# Designing a minibinder against GldD

The target is the gliding motility-associated lipoprotein GldD from Flavobacteriales.

Target sequence: MFKKLAVILLAFSALACSEEAKPKPKGELRLEYPQPHYQAFTNPCAYTFEYSDFAAIADAKQACWYNLRYPKMKANVFITYFQVKNDFDAHVKEVEKMVYGHTIKASAIETKSFSYPEKKVYGNVYELKGESASNIQIFITDSTRHFVTANLYFNTRPKPDSLAPAVDYIKKDLLHMIDTFQWK

Starting binder: QEDDDDEEERARLKFALKLLKQMIIRFEEFFEEGDGDFTEDNIEFYEYYKREYPKIYKEYKAYQ

Predicted complex (target, then binder):
Amino acid sequence: MFKKLAVILLAFSALACSEEAKPKPKGELRLEYPQPHYQAFTNPCAYTFEYSDFAAIADAKQACWYNLRYPKMKANVFITYFQVKNDFDAHVKEVEKMVYGHTIKASAIETKSFSYPEKKVYGNVYELKGESASNIQIFITDSTRHFVTANLYFNTRPKPDSLAPAVDYIKKDLLHMIDTFQWK
Amino acid sequence: QEDDDDEEERARLKFALKLLKQMIIRFEEFFEEGDGDFTEDNIEFYEYYKREYPKIYKEYKAYQ
């Protein structure tokens, strides 16, 4: 019984890997950037996540703050850590004030909440649309002790049509970062 | 009771100052790395943070 189940599981895993390797006609053939290979971020800090090998992590001036750099797209993700005490709602309000301070140039801000209670990973993704270059702003918290922000900025003004693939590519990586995020 | 509300508001303002300051510092580092090639949007974000910091700082000091 177990041997038959193990063989079936191995066969399904092999087929899944094979199918993921096969090119899809439209989406994969149109990608301007390579498929990412994700790797774990090793650090001494209270959090970890996976990031693309197309990006590079650099230290910032403060411990446990990082830059996730995408030099070929002239983009950077500012990763910032705060240790917090109580007042989670107040912290979220201040983050939102900073996000909504960008509305002068944005035509819309799309907000998506995420909640992984088993890992105590909660937060919001804010996507700024329009002439504001489609920047992405993220906060991640356990609602008690840890507060992380991740903020995407381009060092060149994207025209929406010409840089949409770059924005979509990095957005996929950031959603993967959230999905793999863990407190240590 | 009013003391507790003042302490909460002071803590909120202190966190807002930390957020603003980190964004100012991170943008200045980002501008140095980009050889001064900034978008109009990035300049406006940076100037927004620079304008907000002294306003929040003044409000924060009123609770000390």

All structures and binding outcomes here are computer predictions, not measurements.

## Round 1

What happens when the binder's Phe15 goes to Ile and Arg26 to Lys? The design ranks far worse, with no reliable pose. Both sit in the first helix, where Phe15 lay against the target's Phe82, His91, Glu94 and Phe147, and Arg26 hydrogen-bonded to Asn67, Thr80 and the backbone of Tyr66 and Ile79. Ile lacks the ring and Lys the branched polar tip, so either could be responsible.

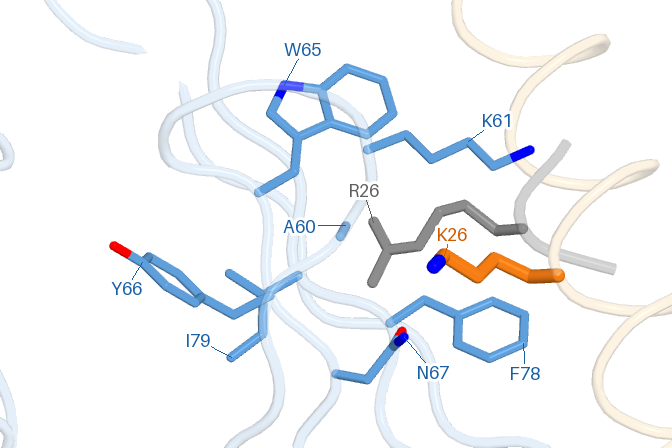
Arg26 to Lys near target Trp65, Asn67 and Phe78, with the old side chain gray, the new one orange and target residues blue. Each close-up shows one of several predicted models, with close polar atoms joined by dashes; a bond that most other predictions lack is treated as absent in the text.

## Round 2

How does Glu29 to Asp, in the first helix, fare? The predicted effect is negative. Asp still touches the target's Lys61 and adds a salt bridge to it, but the binder's Phe15 loses target Phe147. A new charge pair may not repay lost packing elsewhere.

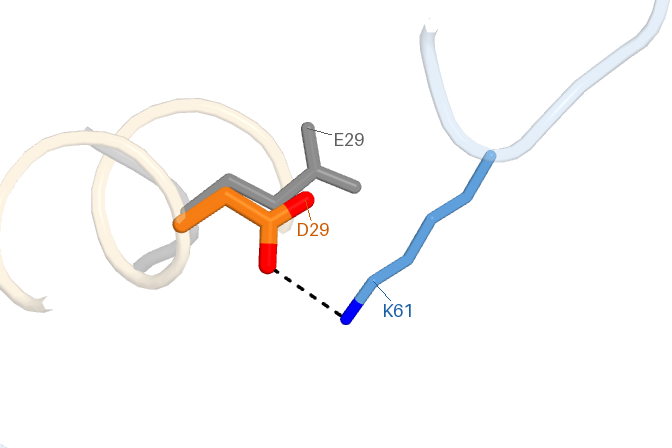
Glu29 to Asp beside target Lys61, with the old binder overlaid on the new pose.

## Round 3

What about Leu19 to Val with Phe38 to Tyr? This ranks worse. In the first helix, Leu19 reached the target's Phe82, Glu94, Val95 and Met98; shorter Val keeps only Phe82 and Met98. Loop residue 38 grazes target Asn155 either way. Poorer filling at 19 is plausible, though Tyr may contribute.

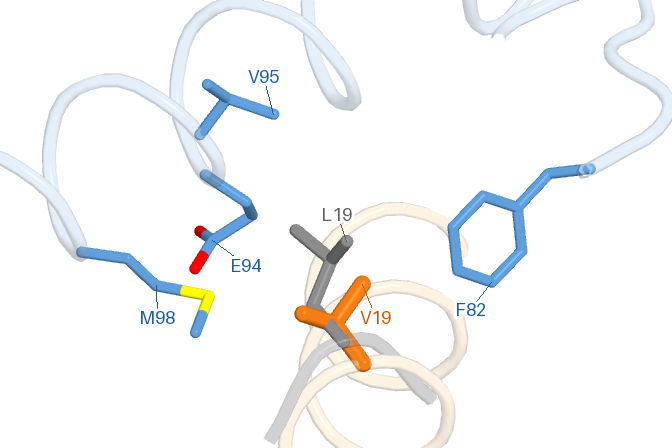
Leu19 to Val among target Phe82, Glu94, Val95 and Met98.

## Round 4

Suppose Arg26 goes to Tyr, Asp41 to Ser and Asn42 to Asp? We expect a much weaker binder, and no dependable pose emerges. Tyr cannot reproduce arginine's hydrogen-bond network. In the second helix, Asp41 was peripheral, but Asn42 bonded to the target's Phe154 backbone, and Asp lacks its side-chain donor. The causes cannot be separated.

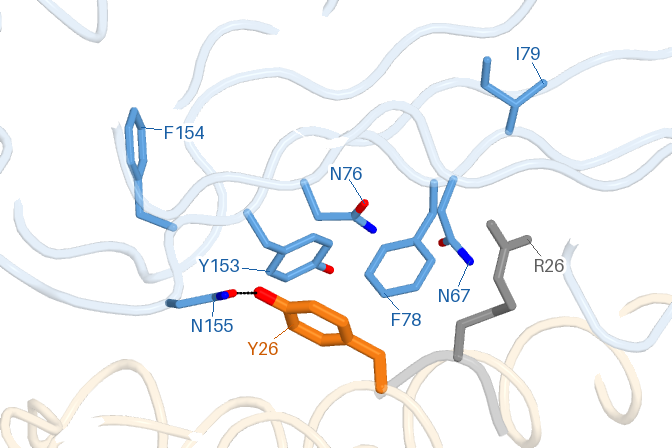
Arg26 to Tyr near target Asn67, Phe78 and Tyr153.

## Round 5

What follows from Glu29 to Leu and Phe45 to Leu? The ranking drops sharply, leaving the pose uncertain. Glu29 touched the target's Lys61, while Phe45, in the second helix, rested on His102 and Tyr153. Removing a charge near lysine or a ring among rings could each be costly.

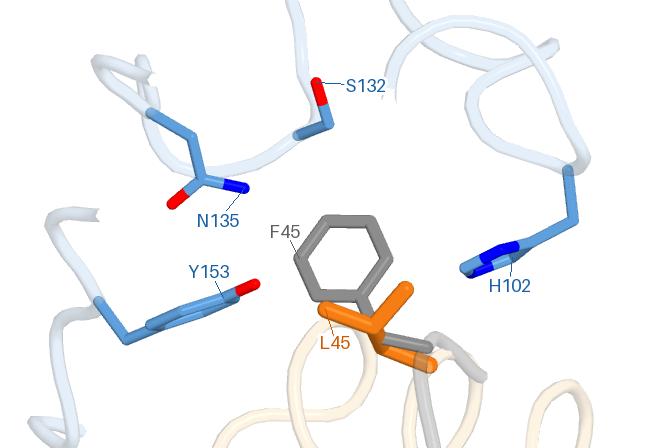
Phe45 to Leu near target His102 and Tyr153.

## Round 6

How do Leu20 to Ala, Arg26 to Gln and Glu44 to Asp do together? They rank worse. Ala20, in the first helix, no longer reaches the target's Met98. Gln26 stays against Trp65 and Phe78 but makes none of arginine's hydrogen bonds. Asp44, in the second helix, preserves the salt bridge to Lys105, making the other mutations likelier causes.

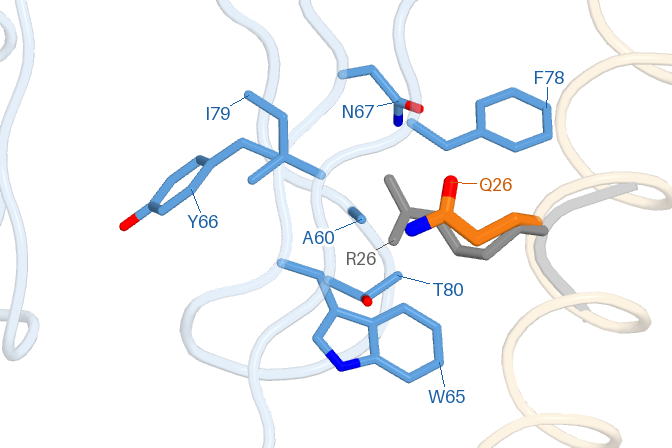
Arg26 to Gln near target Trp65, Asn67, Phe78 and Thr80.

## Round 7

And Arg26 to Ala with Glu44 to Met? This is expected to be a weaker binder. Ala26 touches only the target's Phe78, giving up Trp65 and the hydrogen bonds. Met44 still meets Lys105 but has no charge to pair with it. Either polar loss could matter.

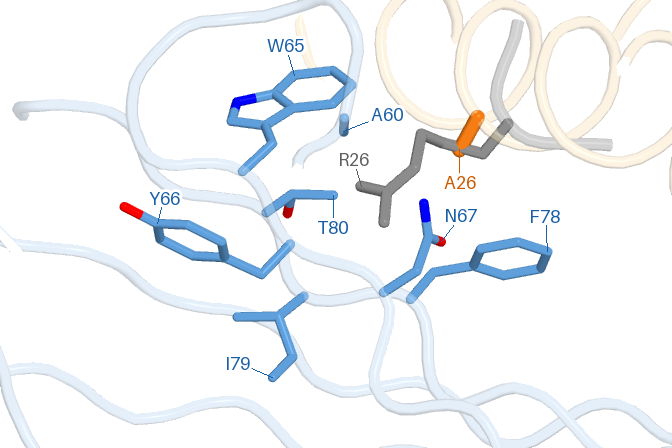
Arg26 to Ala near target Trp65, Phe78 and Thr80.

## Round 8

What does Ala16 to Arg, in the first helix, do? It ranks better and becomes the best design so far. Ala touched only the target's Glu94, whereas Arg extends along Lys97 too. The added reach, with a positive charge near Glu94, probably outweighs repulsion from Lys97.

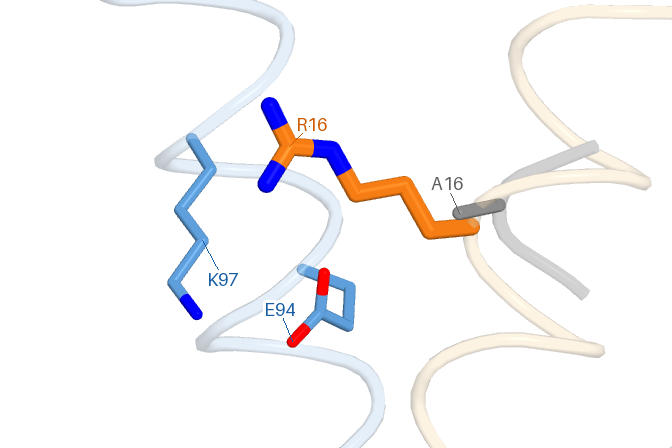
Ala16 to Arg beside target Glu94 and Lys97.

## Round 9

With Arg16 in place, what about Phe15 to Tyr and Leu20 to Phe? The predicted effect is roughly neutral, and neither is kept. The pose shifts: Tyr15 retains the target's Phe82, His91 and Glu94 but trades Val84 and Phe147 for Ala90, while Phe20 meets Glu94 instead of Met98. Gains and losses seem to cancel.

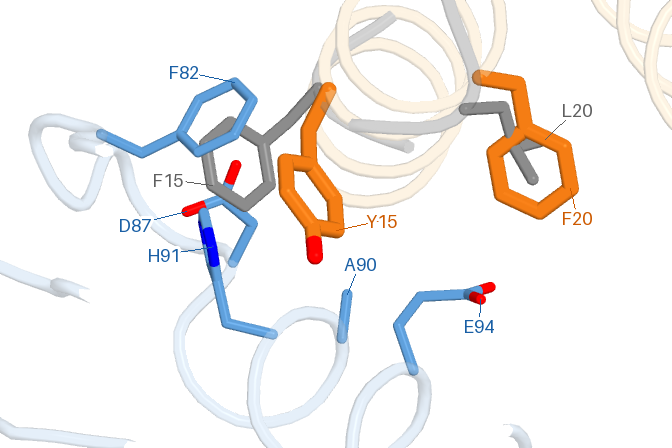
Phe15 to Tyr and Leu20 to Phe near target Phe82, His91 and Glu94, with the old binder overlaid on the new pose.

## Round 10

What if Arg26 goes to Trp and Asp37 to Ser? The design ranks far worse. Trp covers the target's Ala60, Trp65, Phe78 and Thr80 without hydrogen-bonding, and Ser37, in the loop, loses a salt bridge to Arg157. Bulk appears not to replace these polar interactions.

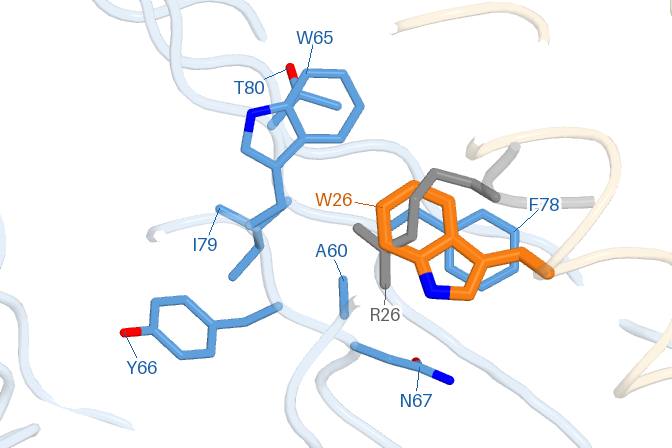
Arg26 to Trp near target Ala60, Trp65, Phe78 and Thr80.

## Round 11

How about Arg12 to Phe, Phe27 to Ala and Tyr48 to Asn? The predicted effect is strongly negative, with no trustworthy pose. In the first helix, Arg12 paired with the target's Glu94, and Phe27 lay on Phe78 and Tyr153. In the second, Tyr48 covered Gly101. Losing the charge or either ring might explain it.

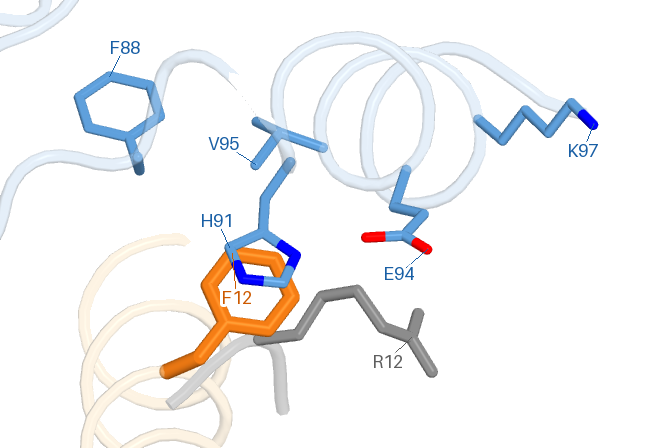
Arg12 to Phe near target His91, Glu94 and Lys97.

## Round 12

Where do Arg26 to His, Phe38 to Ile and Tyr48 to Met lead? To a far worse ranking. His26 keeps the target's Trp65 and Phe78 but forms no hydrogen bonds, Met48 only brushes Gly101, and residue 38 remains marginal at Asn155. The losses at 26 and 48 may add up.

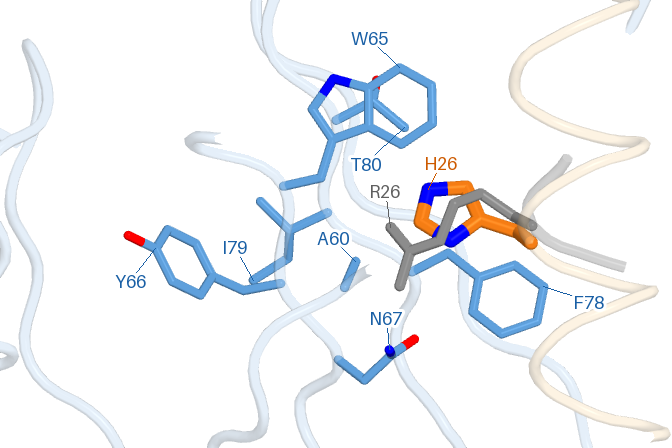
Arg26 to His near target Trp65, Phe78 and Thr80.

## Round 13

What comes of Glu32 to Lys with Phe38 to Tyr? A much weaker binder is expected. Glu32, in the first helix, formed a salt bridge with the target's Lys61; Lys has the opposing sign and holds no lasting contact. Residue 38 still skims Asn155. Charge reversal is the clearer suspect, though Tyr38 also featured in round 3's decline.

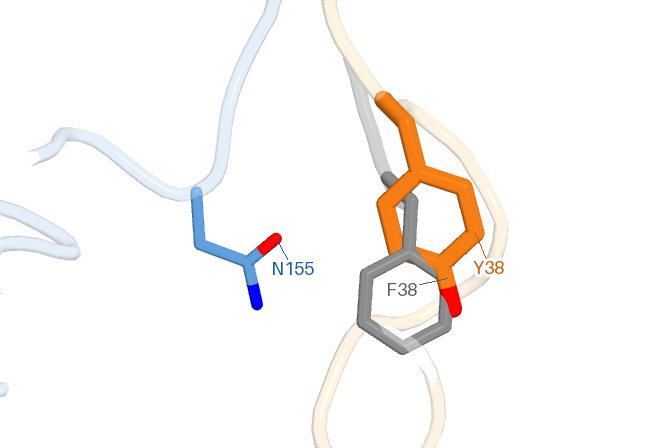
Phe38 to Tyr beside target Asn155.

## Round 14

Now, what of Leu19 to Ile and Glu44 to Thr? They rank far worse. Like Val, Ile19 keeps the target's Phe82 and Met98 but misses Glu94 and Val95. Thr44 gives up a contact with Ile104 and scarcely reaches Lys105. Branching near the backbone may fit poorly at 19, although neither substitution there appears alone.

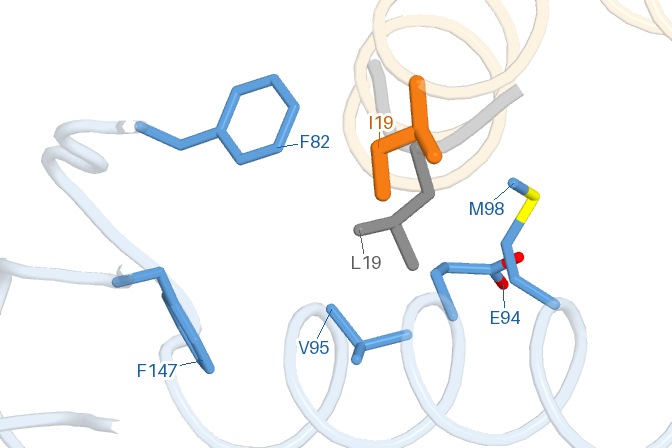
Leu19 to Ile among target Phe82, Glu94, Val95 and Met98.

## Round 15

How do Gln22 to Trp, Gly36 to Ser and Asp41 to His compare? The predicted effect is negative. Trp22, in the first helix, lies on the target's Trp65 and Phe82 but loses the hydrogen bond to Thr80. Loop residue 36 stops grazing Asn155, and His41 forfeits a salt bridge to Lys105 and a bond to Ala133's backbone. Later designs do without these bonds, so crowding by Trp or lost glycine flexibility may matter more.

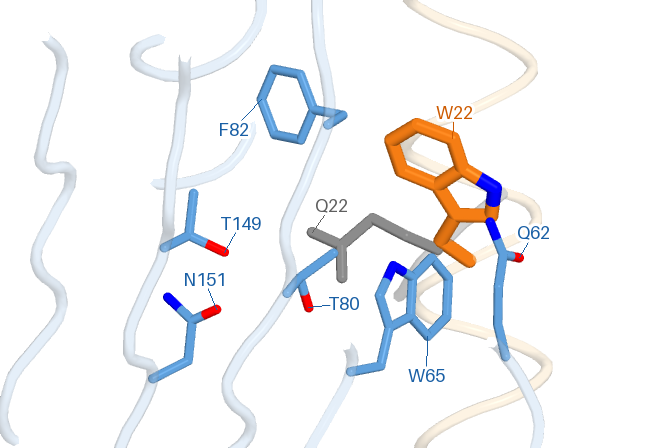
Gln22 to Trp near target Trp65, Thr80 and Phe82.

## Round 16

What does Arg26 to His do alone? It ranks worse. His touches only the target's Phe78, losing Trp65 and every hydrogen bond arginine made. In these surroundings, the shorter side chain apparently cannot reach a polar partner.

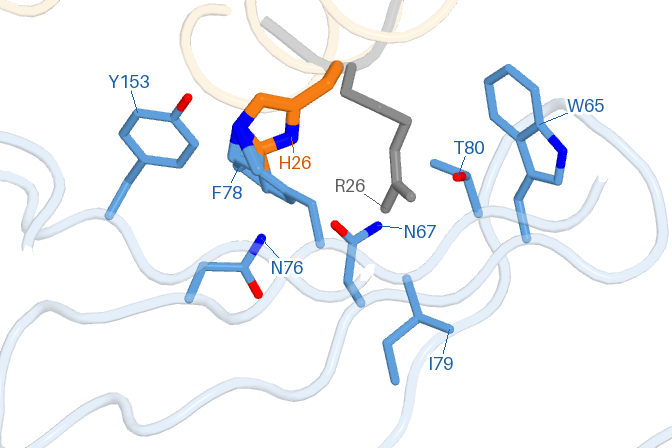
Arg26 to His near target Trp65, Phe78 and Thr80.

## Round 17

What happens with Phe30 to Trp and Asp41 to Glu? We expect a stronger binder, and both are carried forward. In the first helix, Phe30 touched the target's Phe78 and Asn155; Trp adds Asn76, Tyr153 and Phe154. The binder's Thr39 also gains a backbone hydrogen bond to Asn155. Glu41 touches Ala133 but loses Asp's polar bonds, so the broader ring is the likelier, though unproven, cause.

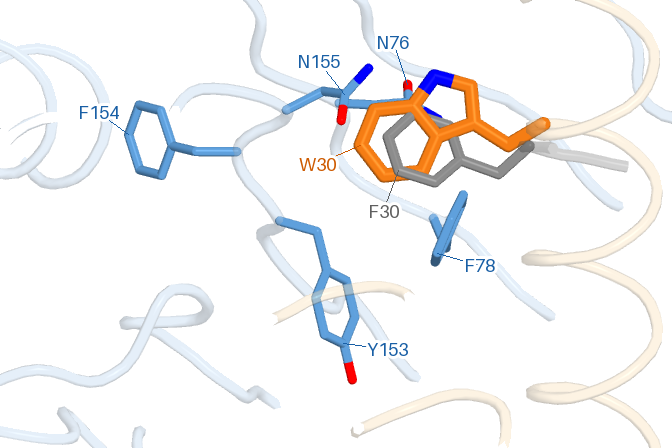
Phe30 to Trp among target Asn76, Phe78, Tyr153, Phe154 and Asn155.

## Round 18

What about Arg12 to Lys, Gln22 to Ala and Arg26 to His? The design ranks better, and all are kept. Lys12 touches the target's Ala90 and Glu94 without the former salt bridge. Ala22 keeps Trp65 and Phe82 but releases Thr80, which now hydrogen-bonds to His26, itself resting on Trp65 and Phe78. Perhaps shrinking residue 22 lets His take over that partner, though Lys12 or the earlier Trp30 and Glu41 could also explain the contrast with round 16.

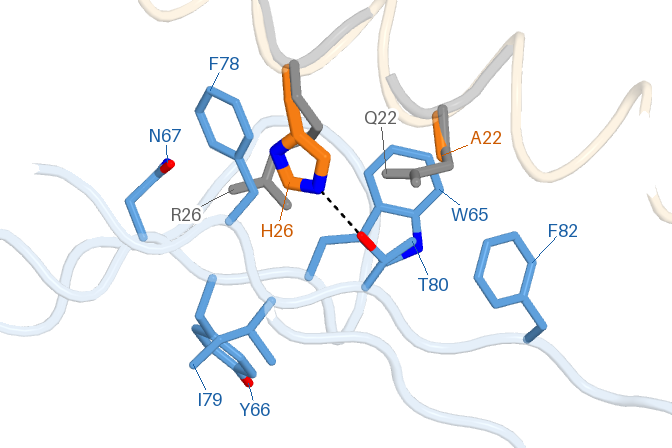
Arg26 to His and Gln22 to Ala near target Trp65, Phe78, Thr80 and Phe82.

## What the predictions favor

The best design overall comes from round 18 and carries Lys12, Arg16, Ala22, His26, Trp30 and Glu41. It ranks far better than the start, with a confidently predicted interface.

Final binder: QEDDDDEEERAKLKFRLKLLKAMIIHFEEWFEEGDGDFTEENIEFYEYYKREYPKIYKEYKAYQ

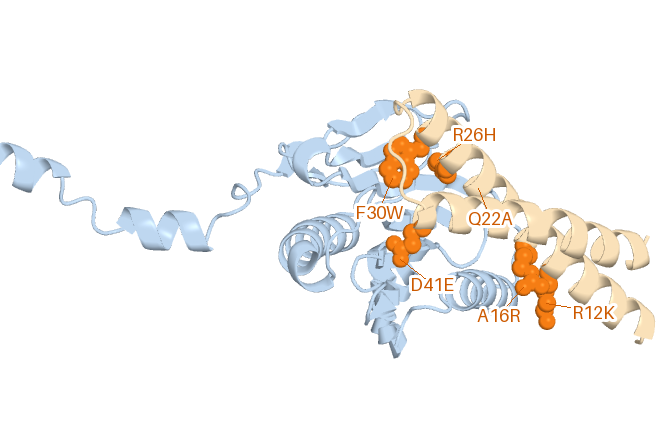
The final complex, with the target pale blue, the binder pale orange and side chains that differ from the start as orange spheres.

The predictions favor a hydrophobic face on the binder's first helix: an aromatic at 15 and Leu at 19 around the target's Phe82, with Met23, Phe27 and a broad ring at 30 over Phe78 and Tyr153. The second helix adds aromatics at 45, 48 and 49 around target Gly101 and His102.

Binder position 26 appears to need both packing and hydrogen bonding, from Arg or, in the final context with Ala22, from His. At the edges, positive residues at 12 and 16 suit the target's Glu94, and Glu at 29 and 32 suits Lys61.

The changes to avoid, mostly judged in combination, are Val or Ile at 19, removing the interface's aromatic rings, reversing the charge at 32 and leaving 26 without a polar partner.